The target is a dinitrogenase iron-molybdenum cofactor biosynthesis protein from Candidatus Woesearchaeota.

Target sequence: MKVVVSAKSNDIKSEVDPRFGRCRYFIIAHIENKVITSIEIIENTAKELEHGAGTKAAEIVAETGAKVLITGRLGPNAIEALSHFGIQAYSATCDINSAIKDFIDEKLKRI

Starting nanobody binder, numbered sequentially along the chain: QVQLQESGGGLVQPGGSLRLSCAASGTLADIPLLGWYRQAPGKERELVASILLIDVATYAESVEGRFTISRDNVKNTLYLQMNSLKPEDTAMYYCRDLVTKSWGQGTQVTVSS

In silico complex, binder last:
């Protein structure tokens, strides 16, 4: 399955960006049988929108095929859009690689 | 492109241990995601362990608790410590750069009494 993380930079060593719609990057981890099989990084083009960044960011995440999002906080429009796409959101306030491990270990709190 | 070379395979009795090494032509520390695959006779290659940076290791269920992936960026080497080996662990083992998808050449592990 694919897991998307909102990221502060294009570096896997960076931290989870608590802002979903306005984060600079999304990191995409592919996980099979609890093993991380690939990592990709994409720019979040929704961050540039004057309005509707959360809804557009949810659409971008859905287009990756991800079923899971790791971020910090979500507004009500982002929550509704993610729910519409069948994407489950989890909260993390740590570095990205630790957040992915904590998700695999079922330690993250659902938003 | 990083070139990868495995070593440390061999013949071992059930319950034994081996440590595989993977040497890289470039700087291993620059590769964020590395993994070990294996291919048993007549089977597809399967990913058995991956490591994100130096501290986030994940394992296939079949090897969890018995295998440990690690990297040493000073020695520029990826490791797979294999303990409590079973006949079903017999395979060709490959290291892989999971970002560029580059393969190593493989090292044979045979577990037989």
């Amino acid at each position: 399955m694919k897991v998307v993380v909102s990221a502060k930079s294009n570096d896997i060593k960076s931290e989870v960006d608590p802002r979903f719609g306005r984060c600079r990057y999304f990191i995409i981890a592919h996980i099979e049988n609890k093993v991380i099989t690939s990592i990709e990084i994409i720019e979040n083009t929704a961050k540039e929108l004057e309005h509707g960044a959360g809804t557009k960011a949810a659409e971008i995440v859905a287009e990756t095929g991800a079923k899971v999002l790791i971020t910090g906080r979500l507004g009500p429009n982002a929550i509704e859009a993610l729910s519409h796409f069948g994407i489950q959101a989890y909260s993390a306030t740590c570095d990205i690689n630790s957040a992915i491990k904590d998700f695999i270990d079922e330690k993250l709190k659902r938003i | 492109q990083v070139q990868l070379q495995e070593s440390g395979g061999g013949l071992v009795q059930p319950g034994g241990s081996l440590r595989l090494s993977c040497a890289a032509s470039g700087t291993l520390a620059d590769i964020p995601l590395l993994g070990w695959y294996r291919q048993a006779p007549g089977k597809e290659r399967e990913l058995v362990a991956s490591i994100l940076l130096i501290d986030v290791a994940t394992y296939a269920e079949s090897v969890e608790g018995r295998f440990t992936i690690s990297r040493d960026n000073v020695k520029n080497t990826l490791y797979l410590q294999m303990n409590s080996l079973k006949p079903e662990d017999t395979a060709m083992y490959y290291c892989r750069d999971l970002v560029t998808k580059s393969w190593g050449q493989g090292t044979q592990v045979t577990v037989s009494s």

All structures here, and the effects judged from their interfaces, are computed predictions rather than measurements.

## Mutant 1: L98T

L98T is predicted to destabilize the complex with the target. Binder Leu98, in CDR3, only grazes the target strand at Ile36, Thr37 and Ser38, yet with the smaller, more polar threonine the binder cannot be placed reliably. Such light contacts do not explain the loss. The starting design remains the running best.

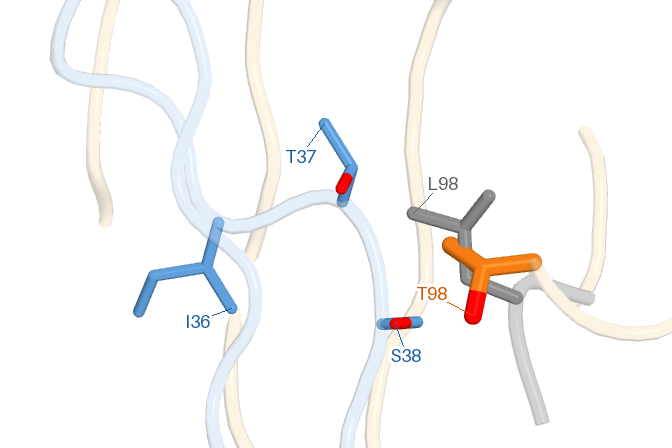
L98T beside target Ile36, Thr37 and Ser38, with the old side chain gray, the new one orange and target residues blue. These views use one predicted model apiece and draw its polar contacts as dashes; the text follows the consensus of the predictions, so the two can differ.

## Mutant 2: K101R

Carrying K101R, the binder is expected to attach less firmly. Its CDR3 Lys101 brushes target Thr37 and Ser38. Arginine keeps the positive charge on a broader, flatter group, but the binding geometry becomes uncertain, leaving no new contacts to interpret. Lysine stays.

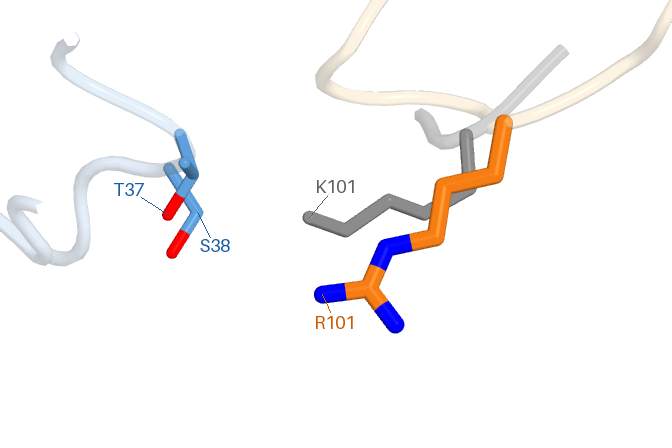
K101R beside target Thr37 and Ser38.

## Mutant 3: L33V+L53V+L98W

L33V+L53V+L98W gives a worse predicted binder. In the running best, binder Leu33 in CDR1 rests on target Ile36 and Ser38, binder Leu53 in CDR2 meets target Ile12 and Lys13, and binder Leu98 skims the strand. The mutant has no dependable placement. Shortening two packing side chains or adding a bulky tryptophan could be responsible, and none of these substitutions is kept.

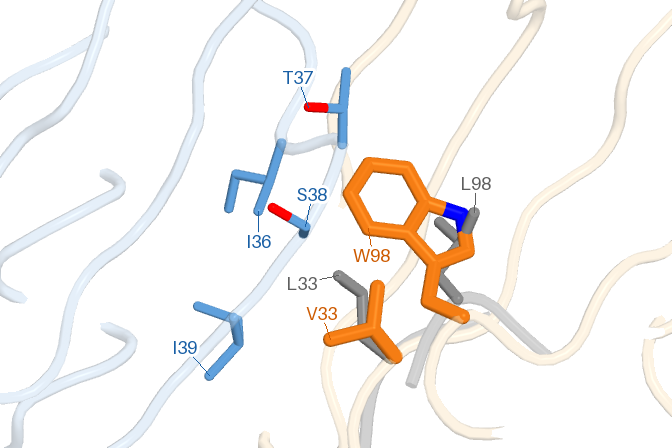
L98W and L33V, overlaid on the earlier pose, with target Ile36 through Ile39.

## Mutant 4: L52V+L53Y+D55R

L52V+L53Y+D55R is predicted to make a looser binder than the running best. Binder Leu52 nestles against target Ile12, Ile36 and Asn97, and binder Leu53 covers target Ile12 and Lys13, while binder Asp55 has no lasting partner. With these CDR2 positions changed in shape or charge, the docking is unresolved and the effects cannot be separated. The set is dropped.

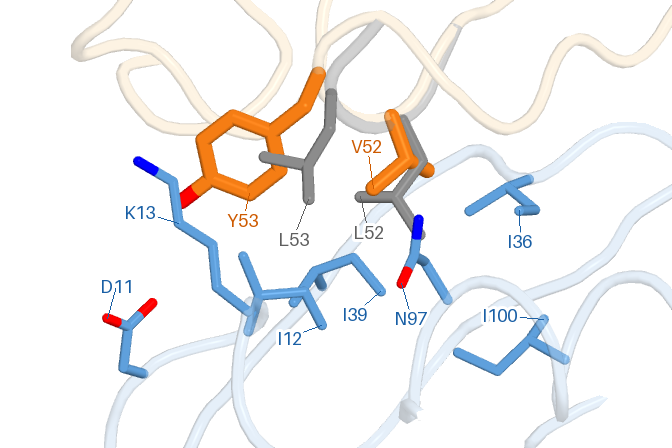
L52V and L53Y, overlaid on the earlier pose, near target Ile12, Lys13, Ile36 and Asn97.

## Mutant 5: L52I

Judged against the running best, the L52I mutant's modelled hold is looser. Isoleucine matches leucine in size and hydrophobicity, yet no trustworthy complex emerges. Branching closer to the backbone may spoil the fit against target Ile12, Ile36 and Asn97, so the binder keeps Leu52.

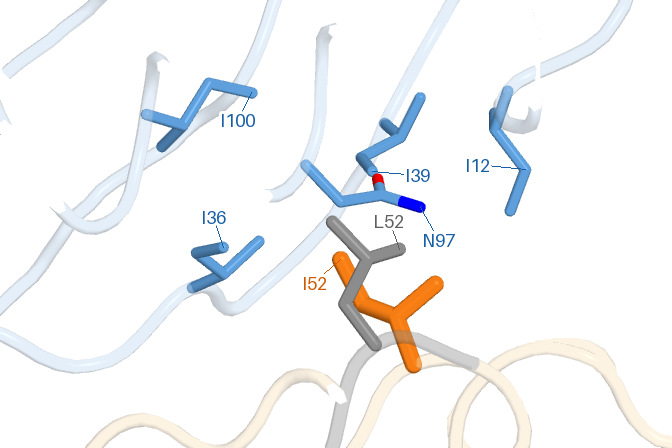
L52I among target Ile12, Ile36, Ile39, Asn97 and Ile100.

## Mutant 6: L33I

L33I destabilizes the predicted complex. Binder Leu33 lies across target Ile36 and Ser38, whereas isoleucine leaves the binder's position in doubt. This stretch of strand seems sensitive to side-chain shape as well as hydrophobicity. Leucine is retained.

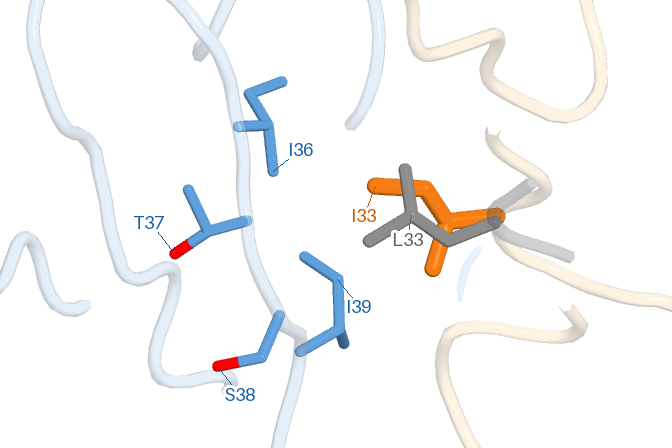
L33I beside target Ile36 through Ile39.

## Mutant 7: S50R+L52M+L98V

With S50R+L52M+L98V, the binder is predicted to attach less firmly. Binder Ser50 hydrogen-bonds to the backbone of target Ile36, a short-range role that a long arginine may fill poorly. However, the binder's well-packed Leu52 and lightly engaged Leu98 change too, and the mutant's structure is too uncertain to assign blame. All three revert.

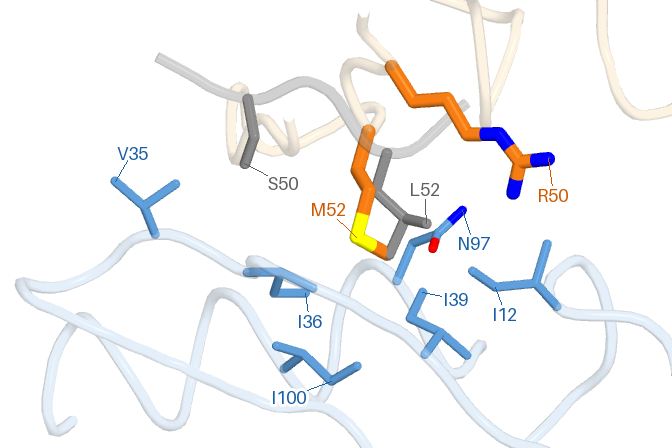
L52M and S50R near target Ile12, Val35, Ile36 and Asn97.

## Mutant 8: L52A

L52A yields a worse binder in the prediction, with no settled orientation on the target. Alanine is probably too short to span target Ile12, Ile36 and Asn97 as leucine does, giving up buried hydrophobic surface. The running best is unchanged.

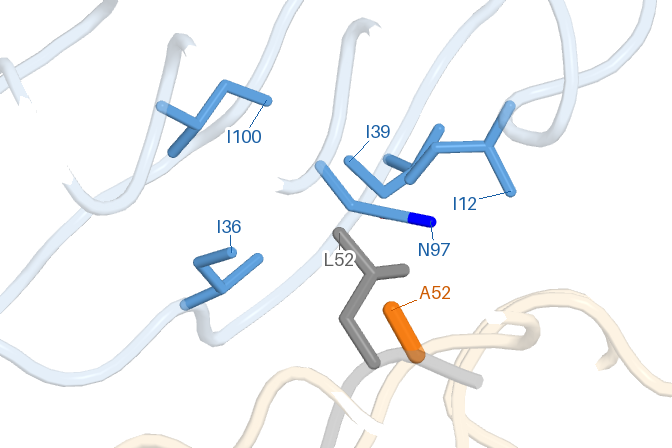
L52A with target Ile12, Ile36, Ile39, Asn97 and Ile100.

## Mutant 9: A57L+Y59M+L98R

A57L+Y59M+L98R is expected to make the binder looser than the running best. The backbone of binder Ala57 hydrogen-bonds to target Lys101, binder Tyr59 grazes target Asn33, Lys34 and Val35, and binder Leu98 brushes the strand farther along. No reliable arrangement replaces these contacts, which do not single out a cause. The substitutions are discarded.

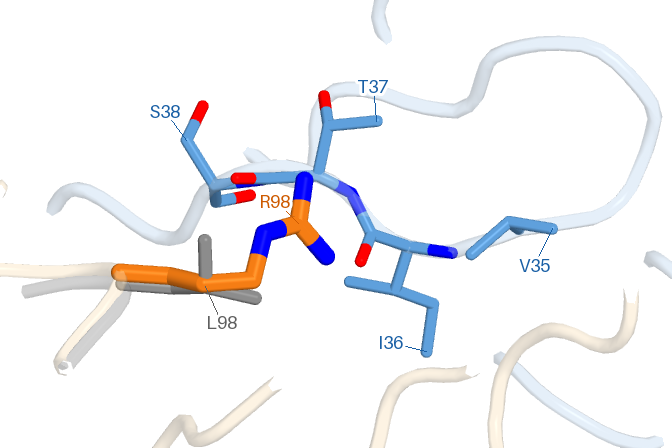
L98R, overlaid on the earlier pose, beside target Val35 through Ser38.

## Mutant 10: A57K

Against the running best, the A57K mutant's computed hold is looser. Binder Ala57 bonds to target Lys101 through its backbone, which lysine could in principle preserve, but the complex becomes ill-defined. Repulsion between the lysines is conceivable, though the contacts do not establish it. Alanine stays.

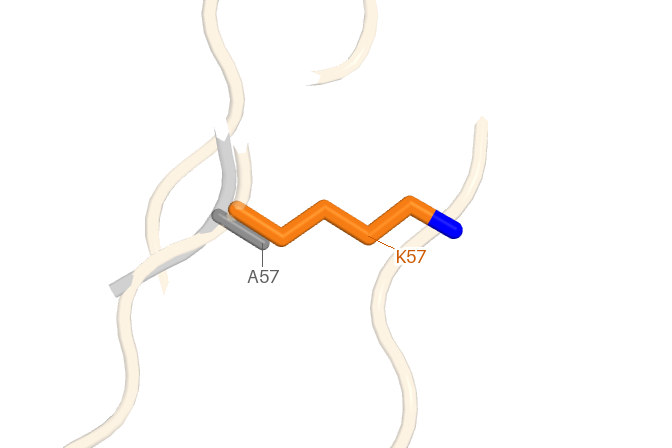
A57K, with no target residue close enough to draw.

## Mutant 11: L52V

L52V alone is computed to destabilize the complex. Valine is shorter than the leucine that meets target Ile12, Ile36 and Asn97, and the mutant finds no convincing seat. Together with the isoleucine and alanine results, this suggests that the site needs both leucine's reach and its branching pattern. The starting design is still the running best.

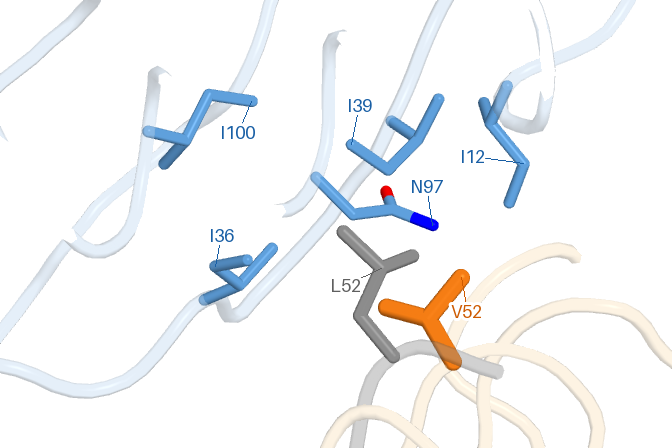
L52V near target Ile12, Ile36, Ile39, Asn97 and Ile100.

## Mutant 12: I54L

Carrying I54L, the binder is predicted to attach far more firmly. Binder Ile54 in CDR2 has no consistent contact with the target. Leu54 settles against target Lys13, Asp95 and Asn97, and its backbone hydrogen-bonds to that asparagine. Elsewhere, binder Leu33 gains packing with target Thr37, and binder Leu52 with target Ile39.

Moving the branch one carbon outward may let CDR2 sit closer where the target's loops meet its helix. Although the partners there are polar, their carbon segments offer surface for a leucine. I54L becomes the running best.

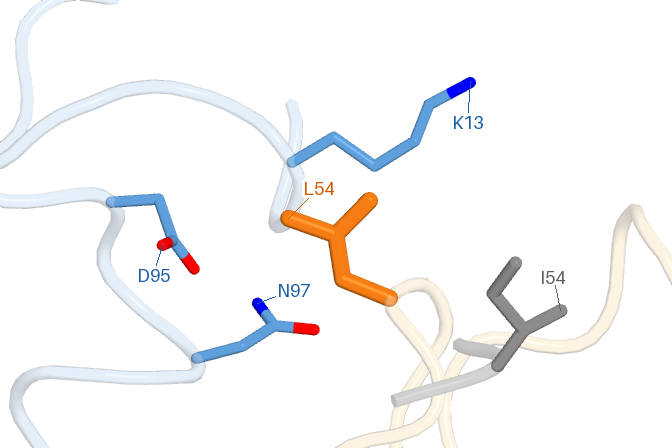
I54L, with the old binder overlaid on the new pose, beside target Lys13, Asp95 and Asn97.

## Mutant 13: T58F

T58F makes a worse predicted binder. Binder Thr58 lies against target Ile36 and hydrogen-bonds to its backbone. Phenylalanine gives up that bond and spreads over target Val35, Ile36, Ile100, Lys101 and Ile104, between strand and helix. Meanwhile, binder Leu33 loses target Thr37 and binder Leu52 loses target Ile39. In this background the wider hydrophobic contact apparently fails to repay those losses, and the substitution is set aside.

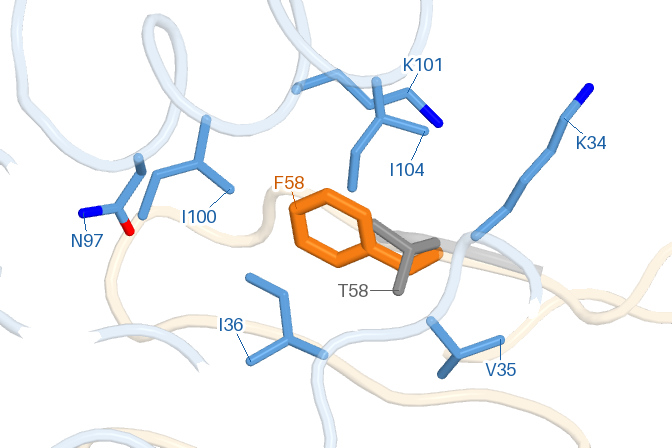
T58F among target Val35, Ile36, Ile100, Lys101 and Ile104.

## Mutant 14: L98G

L98G is predicted to make a far looser binder than the running best. Binder Leu98 only skims target Ile36 and Thr37, yet without its side chain the binding mode is undetermined. Lost contact hardly explains so large a drop, though glycine's flexibility may unsettle CDR3 in this background. The I54L design stands.

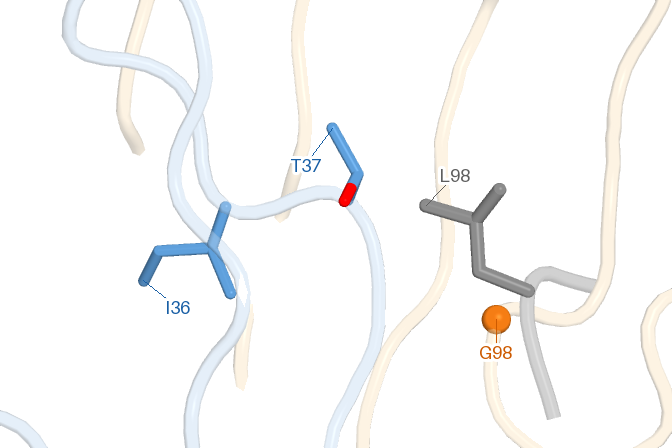
L98G beside target Ile36 and Thr37.

## Mutant 15: S50F+L54K+T58Q

Judged against the running best, the S50F+L54K+T58Q mutant's modelled hold is far looser. It replaces both binder hydroxyls that bond to the backbone of target Ile36, and puts a positive charge where binder Leu54 meets target Lys13, Asp95 and Asn97. Any of these changes could contribute, and there is no credible docked structure to distinguish them. None is carried forward.

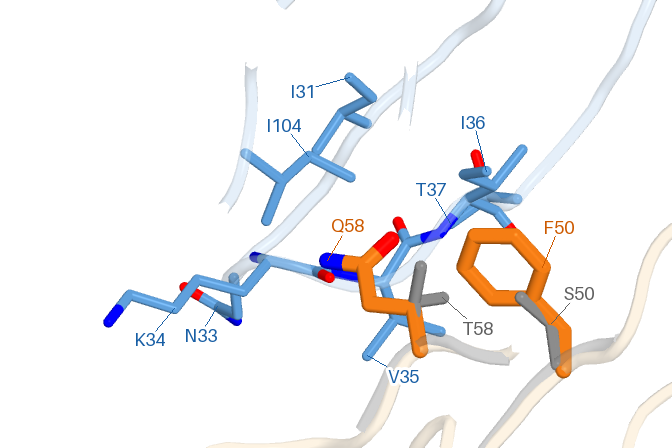
T58Q and S50F, overlaid on the earlier pose, near target Lys34, Val35, Ile36 and Ile104.

## Mutant 16: S50T+T58F+V99Y

S50T+T58F+V99Y is predicted to stabilize the complex. Binder Thr50 keeps serine's hydrogen bond to the backbone of target Ile36 and, with an extra methyl group, also contacts target Val35. Binder Phe58 trades threonine's hydrogen bond for packing across target Val35, Ile36, Lys101 and Ile104. In CDR3, where binder Val99 has no regular partner, Tyr99 reaches target Ile39 and Ile41.

Binder Pro32 and Leu98 now rest on target Ile12 and Thr37, respectively, and the backbone of binder Leu53 bonds to target Asn97. Binder Leu47, in the framework, loses target Thr37, and binder Leu52 loses target Ile39.

Since T58F alone is unfavorable, one or both companions probably offset its cost or improve its fit, but their shares are unknown. All three substitutions enter the running best.

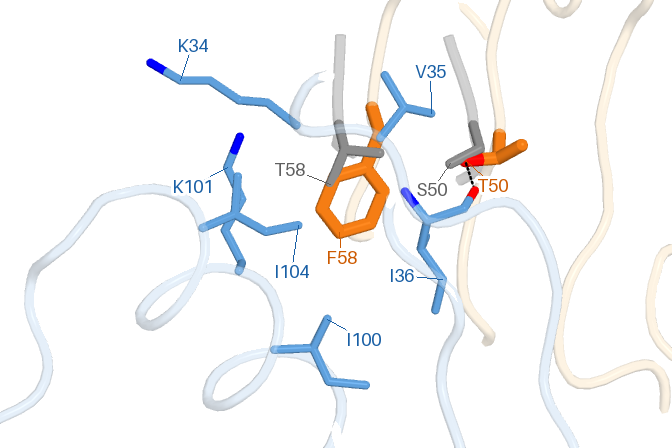
T58F and S50T near target Val35, Ile36, Lys101 and Ile104.

## Mutant 17: L98G

Carrying L98G in this background, the binder is expected to attach more firmly. Binder Leu98 leans on target Thr37, whereas Gly98 forms a backbone-to-backbone hydrogen bond with target Ile39. Binder Arg96 gains a hydrogen bond to the backbone of target Thr37, binder Lys101 forms a salt bridge with target Glu40, and binder Leu47 regains target Thr37. The backbone bond from binder Leu54 to target Asn97 is lost.

Removing the side chain plausibly lets CDR3 draw up to the strand's edge. The same substitution is strongly unfavorable in mutant 14, so its benefit depends on something in S50T+T58F+V99Y. Anchoring by the binder's neighboring Tyr99 is a reasonable but untested explanation. L98G is kept.

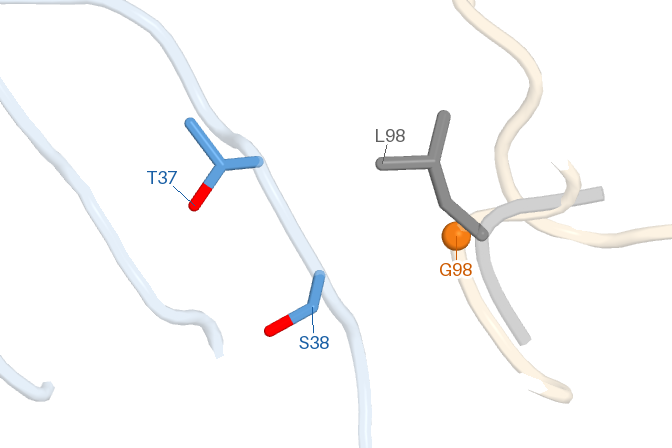
L98G beside target Thr37 and Ser38.

## The resulting design

The overall best carries S50T+I54L+T58F+L98G+V99Y. Its interface is modelled with confidence, and it is predicted to bind far better than the starting design.

Final sequence: QVQLQESGGGLVQPGGSLRLSCAASGTLADIPLLGWYRQAPGKERELVATILLLDVAFYAESVEGRFTISRDNVKNTLYLQMNSLKPEDTAMYYCRDGYTKSWGQGTQVTVSS

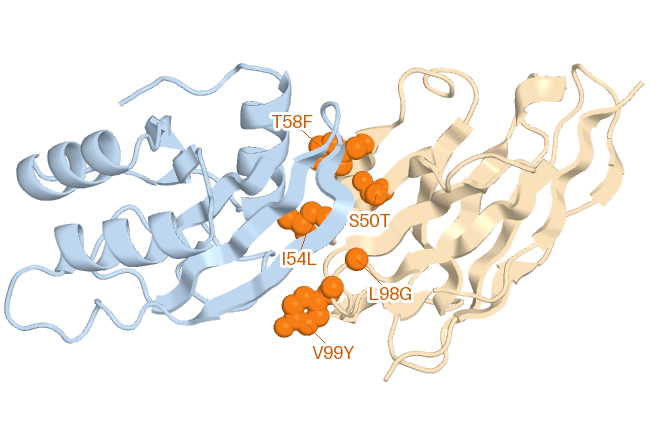
The whole final complex, with the target pale blue, the binder pale orange and side chains that differ from the start as orange spheres.

The predictions favor a binder that follows the target strand from Val35 to Ile41, covering its hydrophobic side chains while hydrogen-bonding to its backbone. On the binder, this means leucines at 33 and 47 and a small hydroxyl-bearing residue at 50. Aromatic rings at 58 and 99 are favored in combination with Thr50. With those in place, glycine at 98 suits backbone pairing, supported by binder Arg96 and by the positive charge of binder Lys101 opposite target Glu40.

The adjoining target patch, around Ile12, Lys13, Asp95 and Asn97, favors leucines at binder positions 52 and 54. The binder's Pro32, Leu53 and Val56 complete that nonpolar cover.

The predictions disfavor isoleucine at binder positions 33, 52 and 54, shorter side chains at 52, lysine at 57 and arginine at 101. Bulky residues at 50 are suspect, though they appear only in combinations. Phe58 and Gly98 are best avoided without their supporting substitutions, since each lowers predicted binding when added to I54L alone.